# Designing a minibinder against a DUF1027 protein

The target is a DUF1027 domain-containing protein from Jeotgalicoccus.

Target sequence: MITIDHMNFELVENYRDAFDEKVFIEKYSELLNKYDYIVGDVGYEKLRLAGFYKNSKRKVEPDKRVNAIEEYLNEYCNFGCAYFILRKVSKQELKEQAEKSVPEPTEEVNEEAGS

Starting binder sequence: SRRRRRLEEQYFDTQEFIEDTKYLIRKLQREVRSARAEMARLRAQGREGSAAFRFARRKARQKRRNIRIARADLRDAKAELEELRRELEAA

Folding the sequences together gives this model.
């Protein structure tokens, strides 16, 4: 989980170990905040970042949707270039992940170690 | 229905984006003020020709440009939210 400001990203693909958190944070721009996915590649020496929207987002160019990432990489990231894909984790998804990581509520009634 | 559920998800996501963008604009405004304060400090020290002054000036200009972009995104998102609201009422 990578955190920038109040946003969280999950590394969902890391081809040839392309992802370096320090380099990513240095390259990150707040203009990427609006995207649902961030794709990074190193096809031309330096990390390049591009933003994409989830397929359900309305009124966006087709080449900016997540299902266009493969074509983007084929065109701009030479064969076999290292790349990674980050997905923005929503507030509801973070809540669900937190609940899943806690075996049971730690309220006064159930603080014993059964779980 | 599946269509109504999709519209509700789009509505919620758009609301989140609006709030996140408002937060971003406030953060950028603070960063502009901070960069301008640094420029004023350096000017008072006679360092207006310094690299530090040029860096602060560039930062302030970049952040103001990003505020304009974020405000345009905010306007578009508010319009989208209203469209989604109307579609949900019709669904």
């Amino acid at each position: 989980m990578i955190t920038i400001d109040h946003m969280n990203f999950e590394l969902v693909e890391n081809y040839r170990d392309a992802f370096d958190e320090k380099v990513f944070i240095e390259k990150y721009s707040e203009l990427l905040n609006k995207y649902d996915y961030i794709v990074g590649d190193v096809g031309y020496e330096k990390l390049r970042l591009a933003g994409f929207y989830k397929n359900s987002k309305r009124k966006v160019e087709p080449d900016k949707r997540v299902n266009a990432i493969e074509e983007y990489l084929n065109e701009y990231c030479n064969f076999g270039c290292a790349y990674f894909i980050l997905r923005k984790v929503s507030k509801q998804e973070l809540k669900e992940q937190a609940e899943k990581s806690v075996p049971e509520p730690t309220e006064e009634v159930n603080e014993e170690a059964g779980s | 229905s599946r269509r109504r559920r999709r519209l509700e998800e789009q509505y919620f996501d758009t609301q989140e984006f609006i709030e996140d963008t408002k937060y971003l604009i406030r953060k950028l405004q603070r960063e502009v003020r901070s960069a301008r304060a640094e420029m004023a400090r350096l000017r008072a020290q006679g360092r207006e020709g310094s690299a530090a002054f040029r860096f602060a000036r560039r930062k302030a200009r970049q952040k103001r440009r990003n505020i304009r972009i974020a405000r345009a995104d905010l306007r578009d998102a508010k319009a989208e939210l209203e469209e989604l609201r109307r579609e949900l009422e019709a669904a």

All structures and outcomes here are computed predictions, untested by experiment.

## Binder position 80 and the middle of helix 1

Problem: Round 1 puts an aromatic ring in place of an acid on the binder's helix 2. What does this edit, E80Y, do?

Solution: Predicted binding is far weaker, so the starting design stays. Binder Glu80 forms salt bridges with Arg58 and Lys59 in a basic loop of the target. With tyrosine, the binder cannot be placed reliably, which may reflect the lost charge, the added bulk or both.

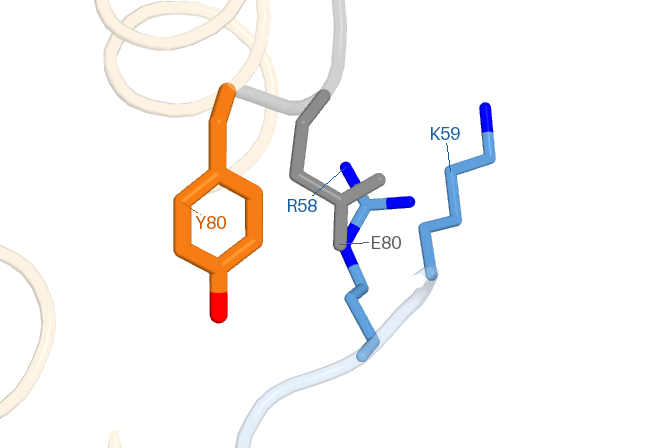
E80Y beside target Arg58 and Lys59, with the old side chain in gray, the new one in orange and target residues in blue. Each close-up shows one of several predicted models, with close polar atoms joined by dashes; the discussion ignores those that don't recur across predictions.

Problem: How does the design fare in round 2, with L24H on binder helix 1?

Solution: It scores below the start, and the edit is dropped. Binder Leu24 rests against target Glu30, whereas histidine finds no lasting partner and the binder docks differently. Leucine probably suits the hydrocarbon part of the glutamate better than a polar ring does.

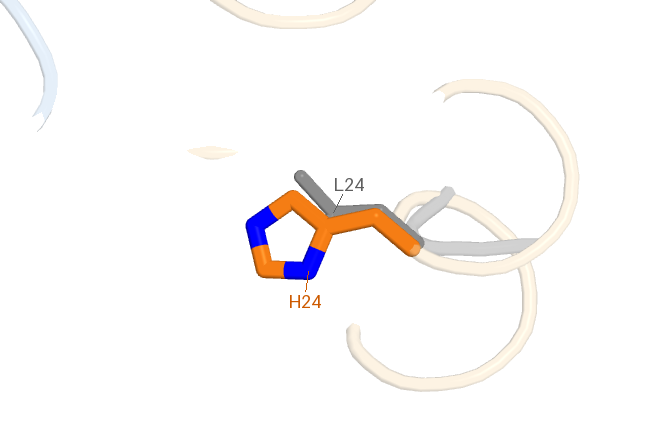
L24H, with the old binder laid onto the new pose and no target residue near enough to draw.

Problem: Round 3 trades a ring for a branched chain on binder helix 1. What follows from F17L?

Solution: The modelled interaction gets stronger, making this the best design so far. Phenylalanine and leucine both lie against target Lys34, so the contacts alone do not explain the gain. The smaller side chain may simply fit more easily.

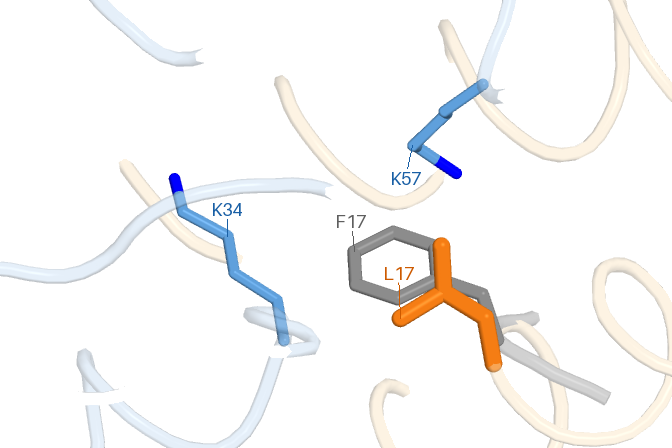
F17L with target Lys34 and Lys57.

Problem: In round 4, Y23W enlarges an aromatic side chain on the same helix. Does it matter?

Solution: The edit is predicted to be helpful and is carried forward. In the best design so far, binder Tyr23 has no consistent contact, while tryptophan reaches Asp5 and His6 in a target loop. Its broader ring plausibly covers more surface, although binder Asp20 stops packing against that histidine.

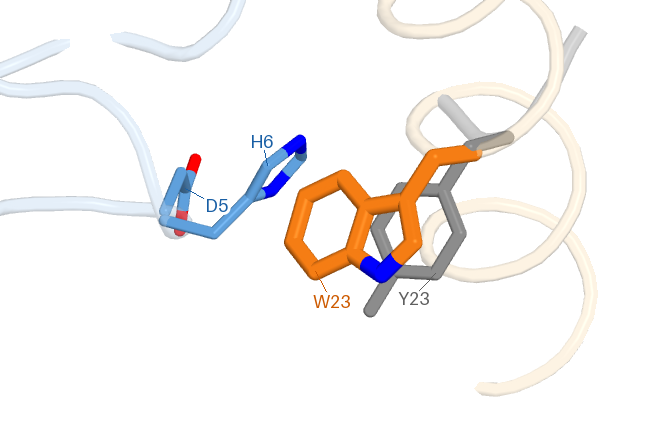
Y23W with target Asp5 and His6.

## Binder position 66 and the target's basic loop

Problem: What happens in round 5, when N66H replaces an amide on binder helix 2?

Solution: Predicted binding is about the same, and Asn66 stays. The asparagine hydrogen-bonds to Glu30 and leans on Leu31, both in a target helix. Histidine, which can also donate a hydrogen bond, preserves these contacts and adds packing against target Glu30, to no evident benefit.

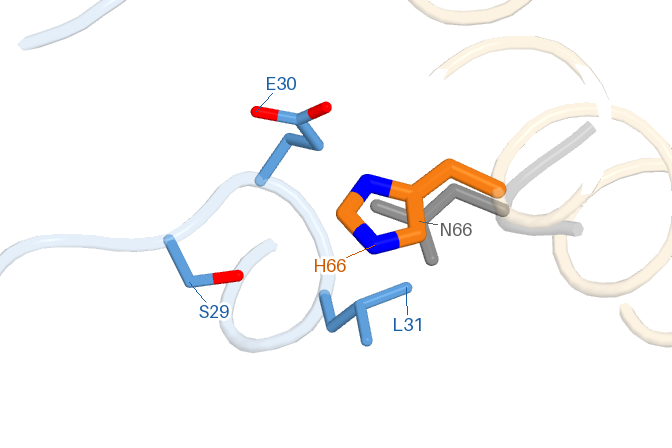
N66H with target Ser29, Glu30 and Leu31.

Problem: Round 6 brings Q10F, early in binder helix 1. How does it compare with the best design so far?

Solution: The modelled interface deteriorates, so Gln10 is retained. The glutamine hydrogen-bonds to the backbone of target Ser56 and lies along target Arg58. Phenylalanine touches both but cannot make that bond, a likely reason for the decline. Binder Leu84 also loses its contact with the arginine.

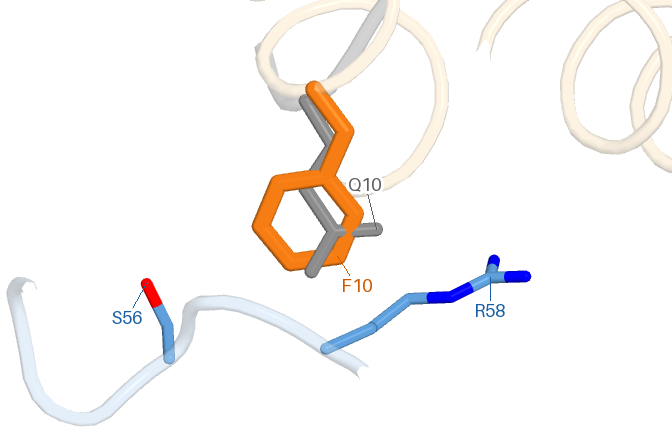
Q10F with target Ser56 and Arg58.

Problem: E83D shortens an acid on binder helix 2 in round 7. What is the effect?

Solution: The edit is predicted to be harmless, but it brings no gain and is not kept. Binder Glu83 pairs with target Arg58 and Lys59, while aspartate pairs only with the lysine. The bridge to the arginine seems dispensable here, perhaps because other binder acids lie nearby.

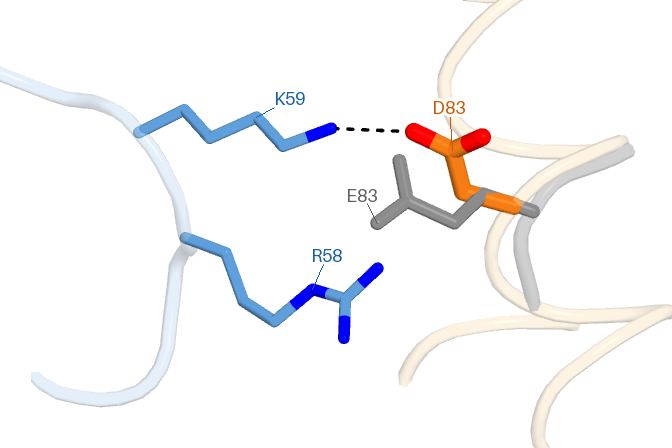
E83D with target Arg58 and Lys59.

Problem: A turn farther along that helix, round 8 tries E87H. How does it fare?

Solution: The modelled interaction gets weaker, and Glu87 remains. Its salt bridge with target Arg58 gives way to a glancing touch from the mostly uncharged histidine. Binder Glu80 also loses its bridge to target Lys59, and binder Leu84 comes off the arginine, suggesting that the acid helps hold this end of the helix against the loop.

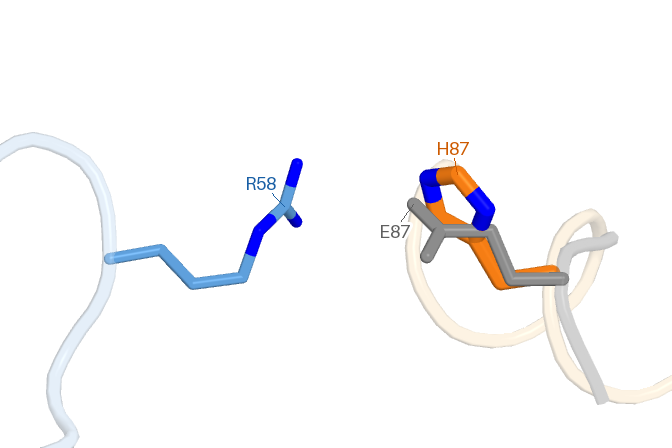
E87H with target Arg58.

## Around target Glu30 and Arg58

Problem: Round 9 places a flexible amide on binder helix 1. What does L24Q do?

Solution: The variant scores far below the best design so far and is discarded. Binder Leu24 now nestles against target Glu30 and Asn33, but with glutamine no dependable arrangement of the complex emerges. Together with L24H, this points to a need for nonpolar packing, even though the target partners are polar.

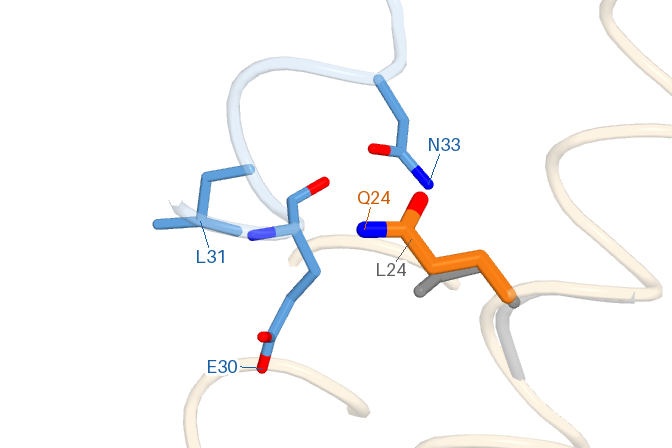
L24Q laid onto the earlier design's pose, with target Glu30, Leu31 and Asn33.

Problem: What comes of N66Y in round 10, which puts a large ring on binder helix 2?

Solution: The modelled interface is about as good as before, so Asn66 stays. Tyrosine gives up the hydrogen bond to target Glu30 and packs against both that residue and target Leu31. Elsewhere, binder Lys27 gains a salt bridge to the same glutamate, while binder Asp20 loses a hydrogen bond to target His6. These changes may roughly cancel.

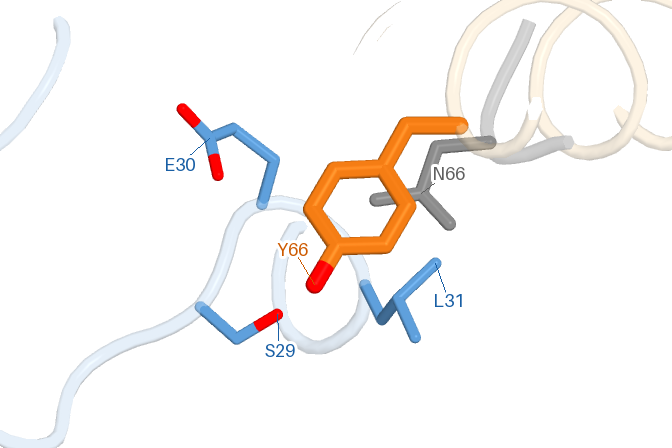
N66Y with target Ser29, Glu30 and Leu31.

Problem: Round 11 exchanges one positive side chain for another on binder helix 1. Does K27R make a difference?

Solution: Predicted binding hardly moves, and the edit is left behind. Binder Lys27 sits against target Asp5, whereas arginine forms salt bridges with target Asp5 and Glu30. Surface charge pairs must compete with water, which could be why they add so little.

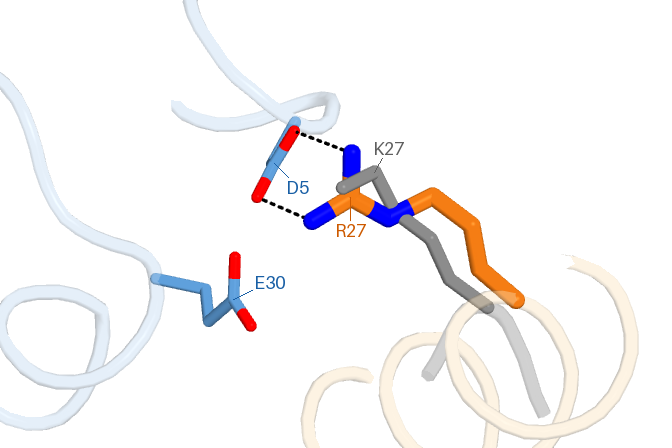
K27R with target Asp5 and Glu30.

Problem: In round 12, E87D trims an acid near the end of binder helix 2. What is the result?

Solution: It scores about level with the best design so far, which keeps Glu87. Aspartate maintains the salt bridge to target Arg58, although binder Gln10 no longer packs against that arginine. Set beside E87H, this suggests that charge matters more than length here.

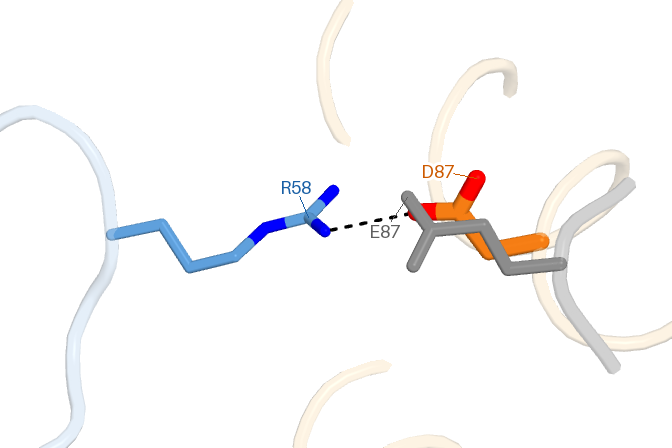
E87D with target Arg58.

Problem: How does Q10H, a polar ring on binder helix 1, perform in round 13?

Solution: The edit is predicted to be harmful and is dropped. Histidine touches target Ser56 but lacks glutamine's hydrogen bond to its backbone, and neither it nor binder Leu84 packs against target Arg58. As with Q10F, the missing bond and the lost leucine contact are plausible causes.

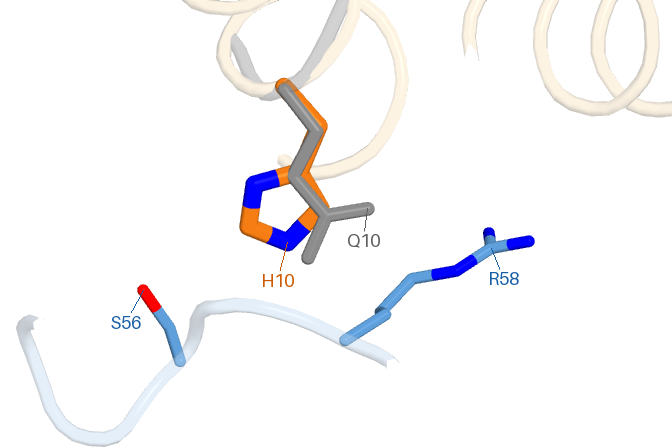
Q10H with target Ser56 and Arg58, the old binder laid onto the new pose.

## Around target Leu31, Asn33 and Lys34

Problem: Round 14 adds a little nonpolar bulk to binder helix 2. What does A70V change?

Solution: The modelled interface improves, and the edit is carried forward. Binder Ala70 has no regular partner and valine only grazes target Leu31, so the benefit may be indirect. Binder Thr21 gains a hydrogen bond to target Asn33, and target Glu30 now has binder Asn66 packed against it and no longer sits close to the like-charged binder Glu31. This resettling apparently outweighs the loss of binder Leu17's contact with target Lys34 and binder Asp20's hydrogen bond to target His6.

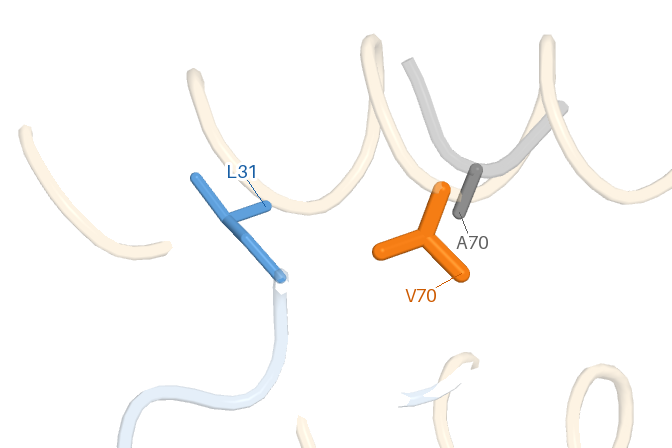
A70V with target Leu31.

Problem: Round 15 repeats N66Y on binder helix 2, now with Val70 present. What happens?

Solution: The modelled interaction gets much weaker, and Asn66 is kept. The asparagine hydrogen-bonds to target Glu30 and fits against both it and target Leu31, while the tyrosine variant has no trustworthy placement. The same edit is neutral in round 10, so the valine, a helical turn away, may leave too little room for the ring.

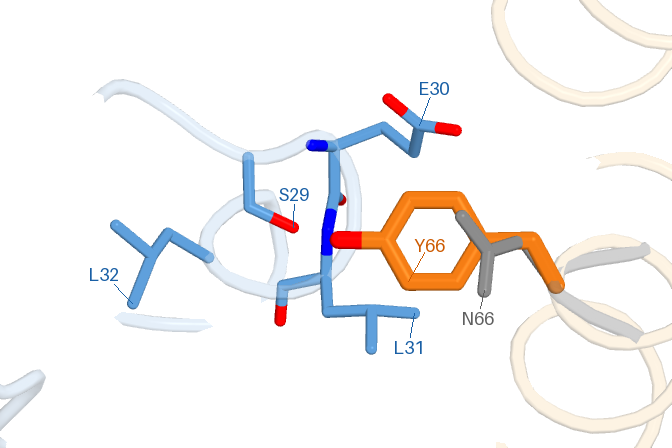
N66Y laid onto the earlier design's pose, with target Ser29, Glu30, Leu31 and Leu32.

Problem: What is the effect of T21L in round 16, which makes a site on binder helix 1 larger and nonpolar?

Solution: Predicted binding is weaker, so Thr21 stays. The threonine hydrogen-bonds to target Asn33, which leucine merely brushes, and binder Asn66 also stops packing against target Glu30. A small hydroxyl-bearing side chain seems the better partner for the target's asparagine.

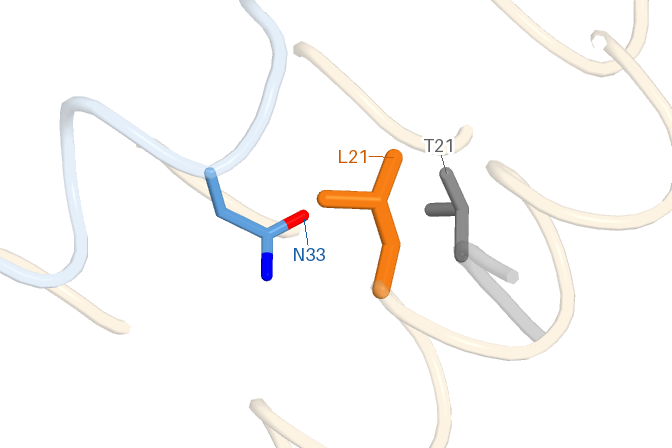
T21L with target Asn33.

Problem: In round 17, D73Y replaces an acid on binder helix 2 with an aromatic ring. How does it compare?

Solution: The variant scores below the best design so far and is not adopted. Binder Asp73 lies against target Lys34 and forms a salt bridge with it. Tyrosine still touches the lysine, and it also packs against target Leu31 and hydrogen-bonds to its backbone. These additions apparently cannot replace the charge pair.

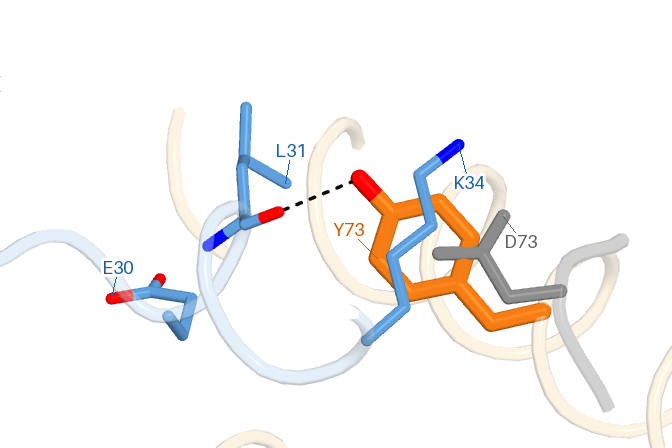
D73Y with target Glu30, Leu31 and Lys34.

## The whole interface

The best design overall comes from round 14 and carries F17L, Y23W and A70V. Its predicted binding is far stronger than that of the start, and its interface is modelled with confidence.

Final binder sequence: SRRRRRLEEQYFDTQELIEDTKWLIRKLQREVRSARAEMARLRAQGREGSAAFRFARRKARQKRRNIRIVRADLRDAKAELEELRRELEAA

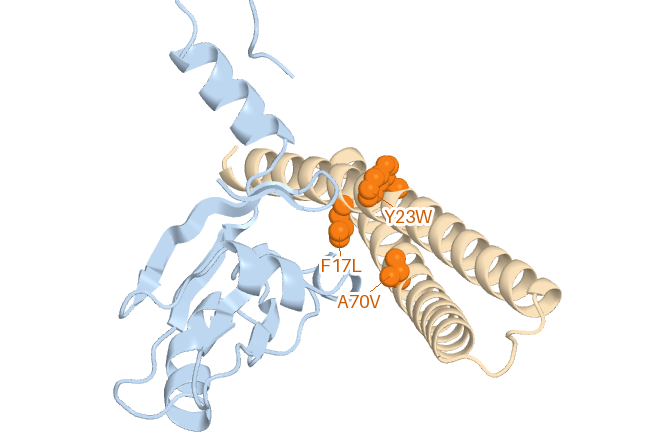
The final complex, with the target in pale blue, the binder in pale orange and the side chains changed by F17L, Y23W and A70V as orange spheres.

The predictions favor acids opposite this target's basic residues: binder Asp73 for target Lys34, and binder Glu80, Glu83 and Glu87 for the target loop bearing Arg58 and Lys59. Aspartate is tolerated at 83 or 87, but the rings tried at 73, 80 and 87 are disfavored. Other salt bridges, untested by edits, join binder Asp13 to target Lys54, binder Glu16 and Asp20 to target Lys91, and binder Lys63 to target Glu30.

For packing, the predictions favor leucine at binder positions 17 and 24, tryptophan at 23 and valine at 70, and they argue against polar replacements at 24. They also favor the hydrogen-bonding side chains of binder Gln10 and Thr21 over rings at 10 or leucine at 21. At binder position 66, a compact asparagine suits target Glu30 and Leu31, and tyrosine is best avoided once the binder carries Val70.